Q: What is the starting design, and how does it sit on its target?

A: It is a nanobody against a Mycobacteriaceae protein containing an acyl-CoA dehydrogenase/oxidase C-terminal domain. All structures and binding effects here are model predictions, not experimental findings.

Q: Both chains are numbered sequentially, without antibody numbering. The target is: MAAHRDAEGWVLDGTARHVLDGDRVDRLAVVTDAGVFAIAANLVSARRTAVFDPVLHVADLSFCEVRVPDSARLTVDRERAHHMALTGMAITMVGACQRILDLALEHVRSRQQFGVPIGSFQAVQHKAADMHVAVERARALAYFAALTIAADDPRRRLAAAMAKASAGECQSLVFRHGLQLHGAMGFTWENDLQFALKRAKAGELMLGGAAEHRARIAEEYRAADF

The starting nanobody is: EVQLVESGGGTVQPGGSLRLSCEVSGTTDFIYAMGWDRQAPGKQRELVATINFLGLKIYADSVKGRFAISRDKDKNTVYLEMNNLKPEDTAVYYCDVGLRDRATGKRTNSWGQGTQVTVSS

Backbone model:
Amino acid sequence: MAAHRDAEGWVLDGTARHVLDGDRVDRLAVVTDAGVFAIAANLVSARRTAVFDPVLHVADLSFCEVRVPDSARLTVDRERAHHMALTGMAITMVGACQRILDLALEHVRSRQQFGVPIGSFQAVQHKAADMHVAVERARALAYFAALTIAADDPRRRLAAAMAKASAGECQSLVFRHGLQLHGAMGFTWENDLQFALKRAKAGELMLGGAAEHRARIAEEYRAADF
Amino acid sequence: EVQLVESGGGTVQPGGSLRLSCEVSGTTDFIYAMGWDRQAPGKQRELVATINFLGLKIYADSVKGRFAISRDKDKNTVYLEMNNLKPEDTAVYYCDVGLRDRATGKRTNSWGQGTQVTVSS
Repeated sequence: MAAHRDAEGWVLDGTARHVLDGDRVDRLAVVTDAGVFAIAANLVSARRTAVFDPVLHVADLSFCEVRVPDSARLTVDRERAHHMALTGMAITMVGACQRILDLALEHVRSRQQFGVPIGSFQAVQHKAADMHVAVERARALAYFAALTIAADDPRRRLAAAMAKASAGECQSLVFRHGLQLHGAMGFTWENDLQFALKRAKAGELMLGGAAEHRARIAEEYRAADF
Repeated sequence: EVQLVESGGGTVQPGGSLRLSCEVSGTTDFIYAMGWDRQAPGKQRELVATINFLGLKIYADSVKGRFAISRDKDKNTVYLEMNNLKPEDTAVYYCDVGLRDRATGKRTNSWGQGTQVTVSS
């Protein structure tokens, strides 16, 4: 995304792909090589993209020489905004994972095989326990990240990365175990479980995956006192 | 340093009742299952009853309908109500807990030292 200044203000040109709600908003905060700009959405061409989660509105945006005044340029702490975005996404993913867990627990308590609820089988119980622990850990890290951001704590950079990485690991485990515990007949795209699964997976794919954030965490430890 | 404190054992006549309890302390781990095993003299340890974090219960065939397992989630305590006791129920009863580290998910199990139940005719 490029922005350049001329005698009358700023001109923005380029594309932004996979913008969440990009076809449904009134205003955009556009990050460019020259800063962040507040732009009315009607100045931008938006095309909704086909995604596997139909609840999500994801759009590609085209900026064809969009002209804005100097006053559209925002003063933003981009690092703080990034930490807030990582933490907000992590919290959303944890919520979706909690929903998947709750539905899975209801299912394994009620679904019977061989005359007993399937939650009585050791393999099912351990999968459910794995999901429970993963959700609790990811929630704790997401809340800690939110607290460090609110307090302007220098640990917020590491905490936001840890929250996003843990939420991604949680989503991967909960998605796989949730599907295994429900079986194919329990996972139609029309029910709440499908929506929660899609929301959690979409969150993993946005703002960098768990592996990317684990790499950032390792880099922070190696560089922390230098 | 998980600690399991068992209580409620003792001597009763056939047909009598006892209530065992086991309080788990000294851990912040997630307790995913709690239960009771027993071992009679000269016999192998056998499962008596278990309750998991889903609330689902399993009983040995020999105690079904006579024993009831329950737990108090707030106190990390498991109970075994033993009714219509028989001489063959005489054993040391061991509390058993399944734990998971909240940070790593690593499984561990812990057992109590046991409490004697004697059903004398």

Which parts meet?

A: The site is mostly helical. In CDR1, Phe30 rests on target Ala129, His132 and Val133, and Tyr32 on target His126. CDR2, from Asn52 to Leu56, covers target Leu105, Arg109, Pro117, Gly119, Gln125, Ala128 and Ala129. CDR3 reaches target His126, Asp130, Val133 and Arg137.

Q: What does N52S/L54Y do in CDR2?

A: The mutant is predicted to bind far more weakly. Binder Asn52 hydrogen-bonds to target Gln125 and the Gly119 backbone, while Leu54 lies against target Leu105, Arg109 and Gly119. Serine may be too short, or tyrosine's hydroxyl poorly accommodated, but no reliable pose emerges to tell.

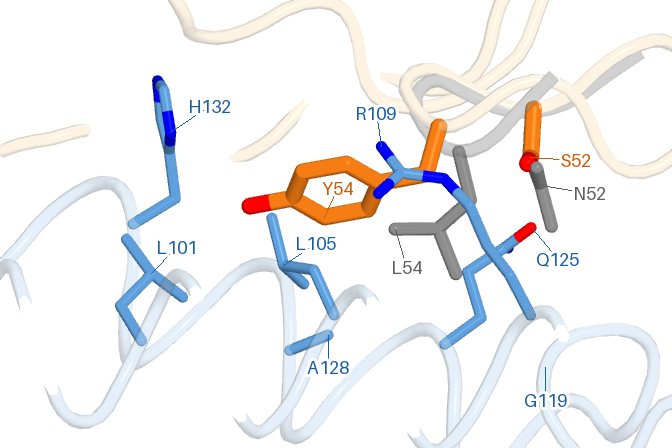
N52S/L54Y overlaid on the earlier pose, with old side chains gray, new ones orange and target residues, including Leu105, Arg109 and Gln125, blue. Here and below, any dashes link polar atoms that lie close in one sampled model; some don't hold up in repeat predictions, and the text doesn't count them.

Q: And F53Y/G105V?

A: Computed binding goes down sharply, leaving no dependable placement. In the baseline, the best design so far, Phe53 covers target Ala128 and Ala129, and binder Gly105 only grazes target Val133. A hydroxyl may suit that nonpolar patch badly, or valine may strain CDR3.

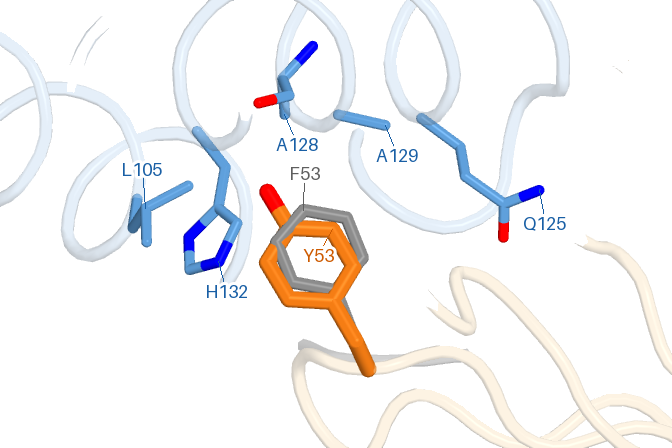
F53Y overlaid on the earlier pose, near target Ala128, Ala129 and His132.

Q: What about N52L alone?

A: It is predicted to bind more weakly, and its position is uncertain. Leucine's side chain cannot make asparagine's hydrogen bonds to target Gly119 and Gln125, which plausibly matters in this setting.

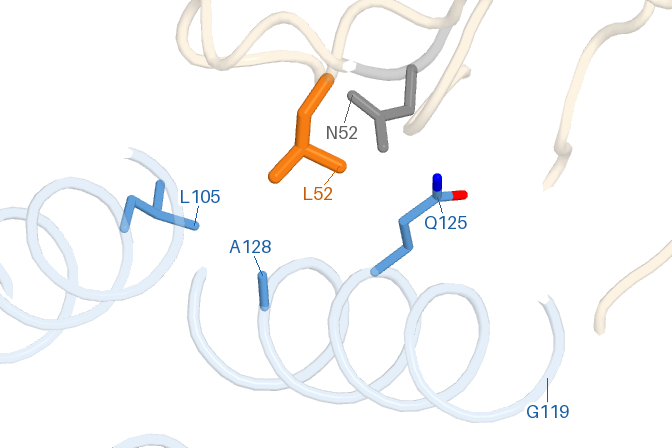
N52L beside target Gly119 and Gln125.

Q: How does G55N fare?

A: Computed binding goes up, making this the baseline. Neither glycine nor asparagine at this CDR2 position touches the target consistently, though binder Ile58 now meets target Ser120. The effect may be indirect, through loop shape.

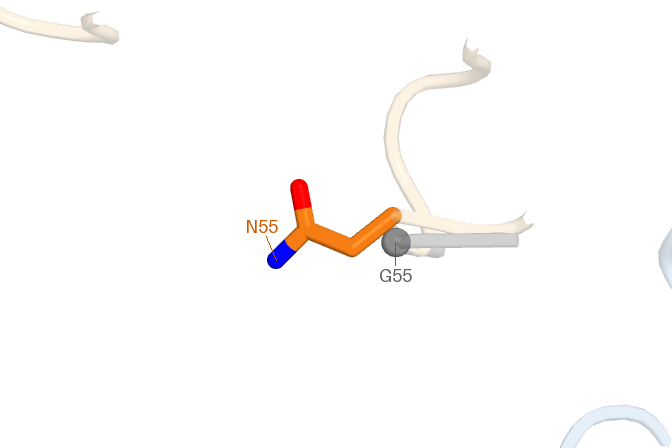
G55N, with no target residue close enough to draw.

Q: What happens with I58T/R100Y?

A: This mutant is predicted to bind more tightly, and both swaps carry forward. In CDR3, Arg100 had a salt bridge to target Asp130 and a hydrogen bond to His126. Tyr100 gives those up but hydrogen-bonds to Asp130 and keeps the packing on target Ala129 and Val133, a mixed surface that seems suited to a ring with a polar tip. Binder Thr58 only brushes target Ser120. Neither swap can be credited separately.

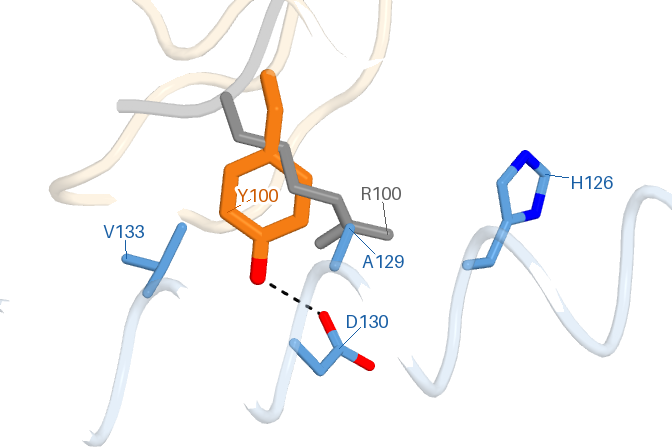
R100Y among target His126, Ala129, Asp130 and Val133.

Q: And L56P/R102I?

A: Computed binding goes down. Binder Pro56 keeps leucine's contacts with target Pro117 and Gly119 and adds Ser120. In CDR3, Ile102 touches target Val133, Glu136 and Arg137 but loses arginine's salt bridge to Glu136. Neighbors shift too, with binder Leu54 moving from target Leu105 to Val108. Proline's rigidity or a greasy side chain beside charges could be responsible.

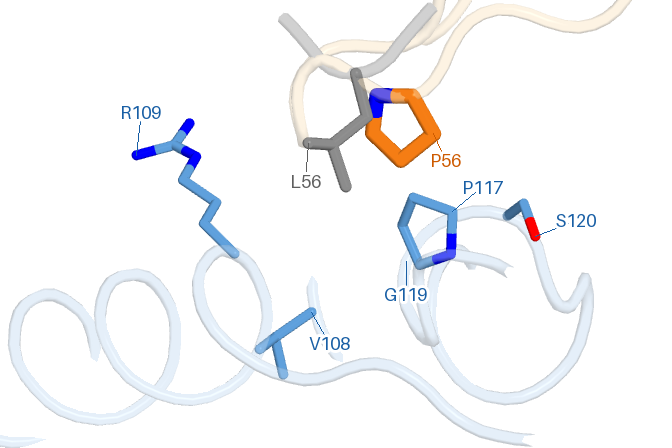
L56P near target Pro117, Gly119 and Ser120.

Q: What does R107Q do in CDR3?

A: It is predicted to bind much more weakly, with no settled pose. Binder Arg107 both lies against target His126 and hydrogen-bonds to it. Glutamine is shorter and neutral, so arginine's reach or charge probably matters.

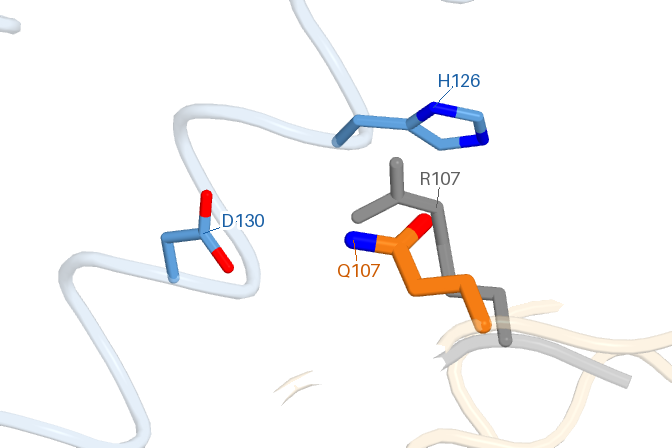
R107Q near target His126 and Asp130.

Q: How about F53S/L56Q?

A: Computed binding drops steeply, and the nanobody has no clear placement. Binder Phe53 was covering target Ala128, Ala129 and His132, and Leu56 target Pro117 and Gly119. Both become polar, probably sacrificing hydrophobic packing.

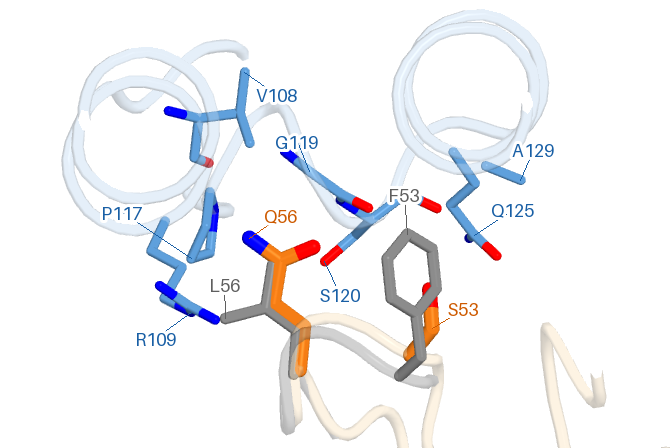
F53S/L56Q overlaid on the earlier pose, near target Pro117, Gly119 and Ala129.

Q: What comes of N52L/L54F?

A: The pair is predicted to bind more tightly and joins the baseline. Binder Leu52 loses the hydrogen bond to target Gly119 but still leans on Gln125. Phe54 keeps leucine's contacts, including a backbone hydrogen bond to target Arg109, and adds packing on Val108 and Arg109. Binder Phe53 also reaches target Leu105. The larger ring may fill this patch better. Since N52L alone lowered computed binding earlier, its effect appears to depend on the surrounding residues.

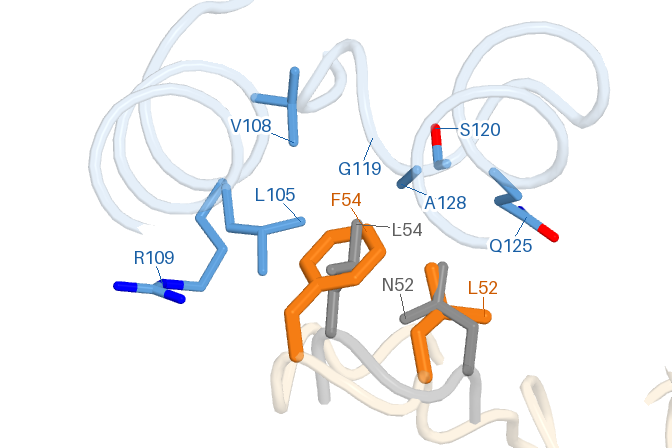
N52L/L54F against target Leu105, Val108, Arg109 and Gln125.

Q: And L56I/R107L?

A: Computed binding goes down a long way, with no trustworthy pose. Isoleucine changes the shape facing target Pro117, Gly119 and Ser120, and leucine cannot form Arg107's hydrogen bond to target His126. The earlier R107Q result makes losing arginine the likelier cause, though this pair cannot isolate it.

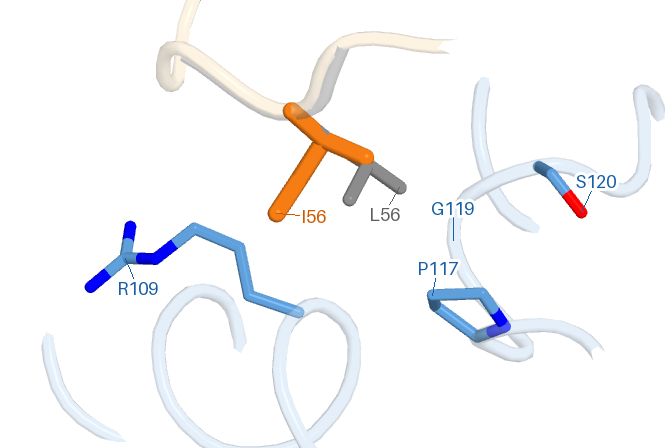
L56I overlaid on the earlier pose, beside target Pro117, Gly119 and Ser120.

Q: What about Y100T/R102S?

A: Computed binding is essentially unchanged, so the baseline stays. Binder Thr100 touches only target Val133, losing Ala129 and Asp130. Ser102 gives up Val133 and the Glu136 salt bridge but keeps a backbone hydrogen bond to target Arg137. Binder Tyr32 gains a hydrogen bond to target His126 and contact with Gln125, perhaps compensating. Neither large side chain seems essential.

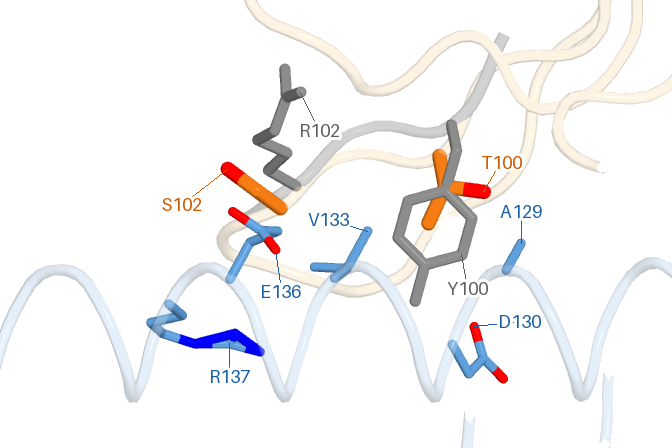
Y100T/R102S facing target Asp130, Val133, Glu136 and Arg137.

Q: How does L52Y/F54N do?

A: It is predicted to bind more weakly. Binder Tyr52 sits on target Gln125 as leucine did. Asn54 keeps target Leu105 and hydrogen-bonds to Gln125, but loses Val108, Arg109 and Gly119. Binder Leu56 slides from target Pro117 and Gly119 to Phe121, and Lys57 makes a backbone hydrogen bond to target Gln112. The new polar bonds apparently fail to repay the lost packing.

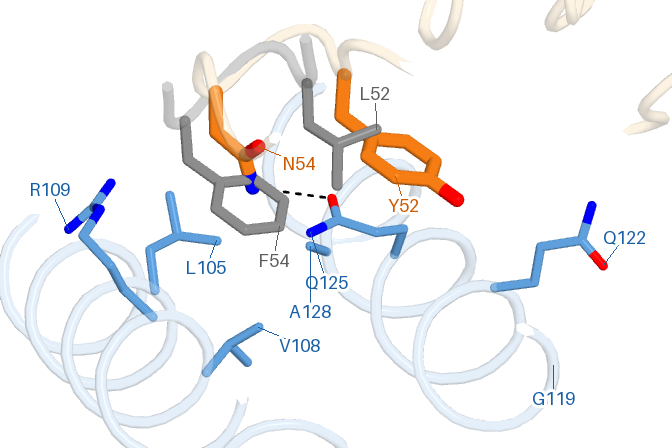
L52Y/F54N near target Leu105, Arg109 and Gln125.

Q: And F53S/F54L?

A: Computed binding falls heavily, and no convincing pose remains. The swaps remove the binder's adjacent rings, which together cover target Leu105, Val108, Arg109, Gly119, Ala128, Ala129 and His132. Earlier baselines tolerated Leu54, so suspicion falls mainly on Ser53.

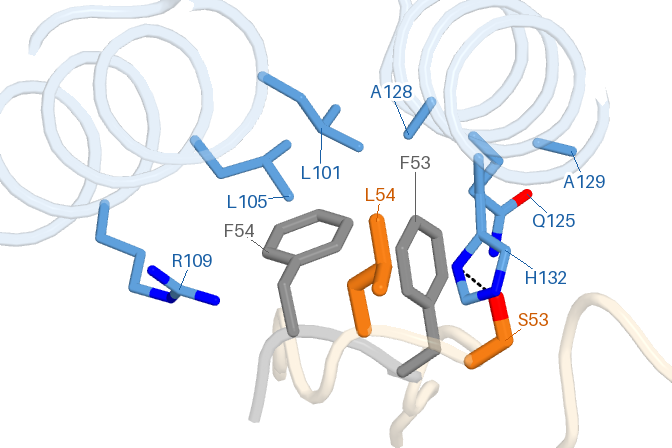
F53S/F54L near target Leu105, Arg109, Ala128 and His132.

Q: What does F53G/R102L give?

A: This mutant is predicted to bind far more weakly, without a well-defined pose. Glycine removes the binder's ring from the patch around target Ala128, and Leu102 cannot pair with target Glu136. That salt bridge was dispensable in Y100T/R102S, so the missing ring is the stronger suspect.

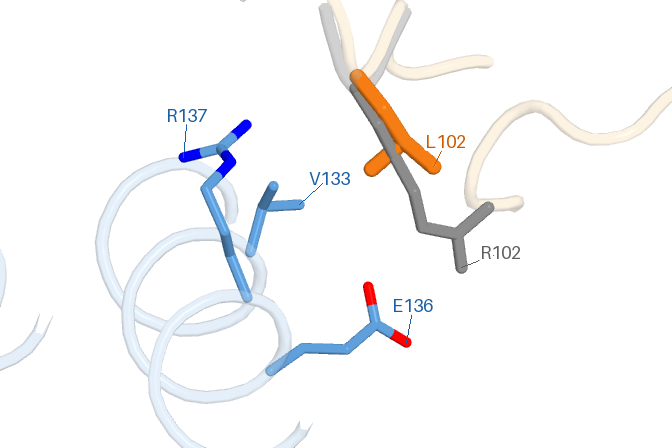
R102L overlaid on the earlier pose, by target Val133, Glu136 and Arg137.

Q: And F30E/F53H?

A: Computed binding goes down greatly, and the placement is unresolved. Glutamate puts a charge where binder Phe30 met target Ala129, His132 and Val133, while histidine makes position 53 smaller and more polar. Either could disrupt this largely nonpolar contact.

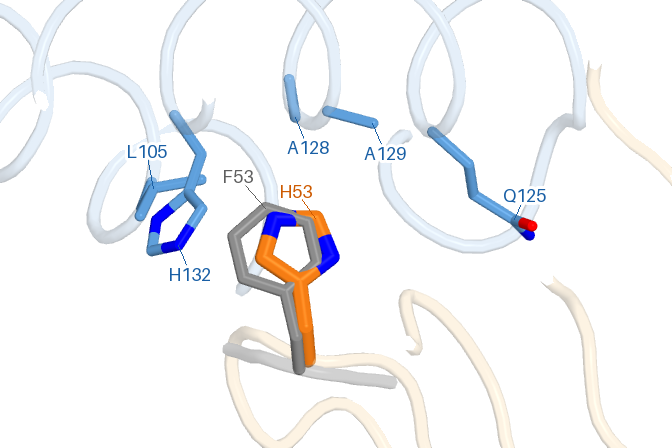
F53H overlaid on the earlier pose, near target Leu105, Ala128 and His132.

Q: Which design comes out best overall?

A: The one carrying N52L/L54F/G55N/I58T/R100Y. It is predicted to bind far more tightly than the start, with moderate confidence in its interface.

Its sequence is: EVQLVESGGGTVQPGGSLRLSCEVSGTTDFIYAMGWDRQAPGKQRELVATILFFNLKTYADSVKGRFAISRDKDKNTVYLEMNNLKPEDTAVYYCDVGLYDRATGKRTNSWGQGTQVTVSS

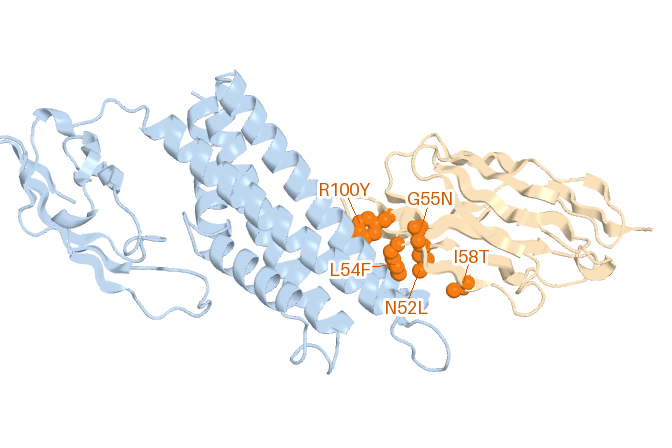
The final complex, target pale blue and binder pale orange, with side chains that differ from the start as orange spheres.

Q: What does this target want from a binder?

A: The predictions favor a hydrophobic core: Phe30 over target Ala129, His132 and Val133, Phe53 over Leu105 and Ala128, Phe54 against Val108 and Arg109, and Leu56 on the loop at Pro117. They favor Leu52 in company with Phe54, Asn55 in CDR2, and Arg107 at target His126. Binder positions 100 and 102 are more forgiving, accepting tyrosine and arginine or a small polar pair.

They argue against replacing Arg107, putting nonpolar residues at 102, or making the core smaller or more polar. Every mutant lacking Phe53 has much lower computed binding, although each carries a second swap, so that warning, like most here, rests on combined changes.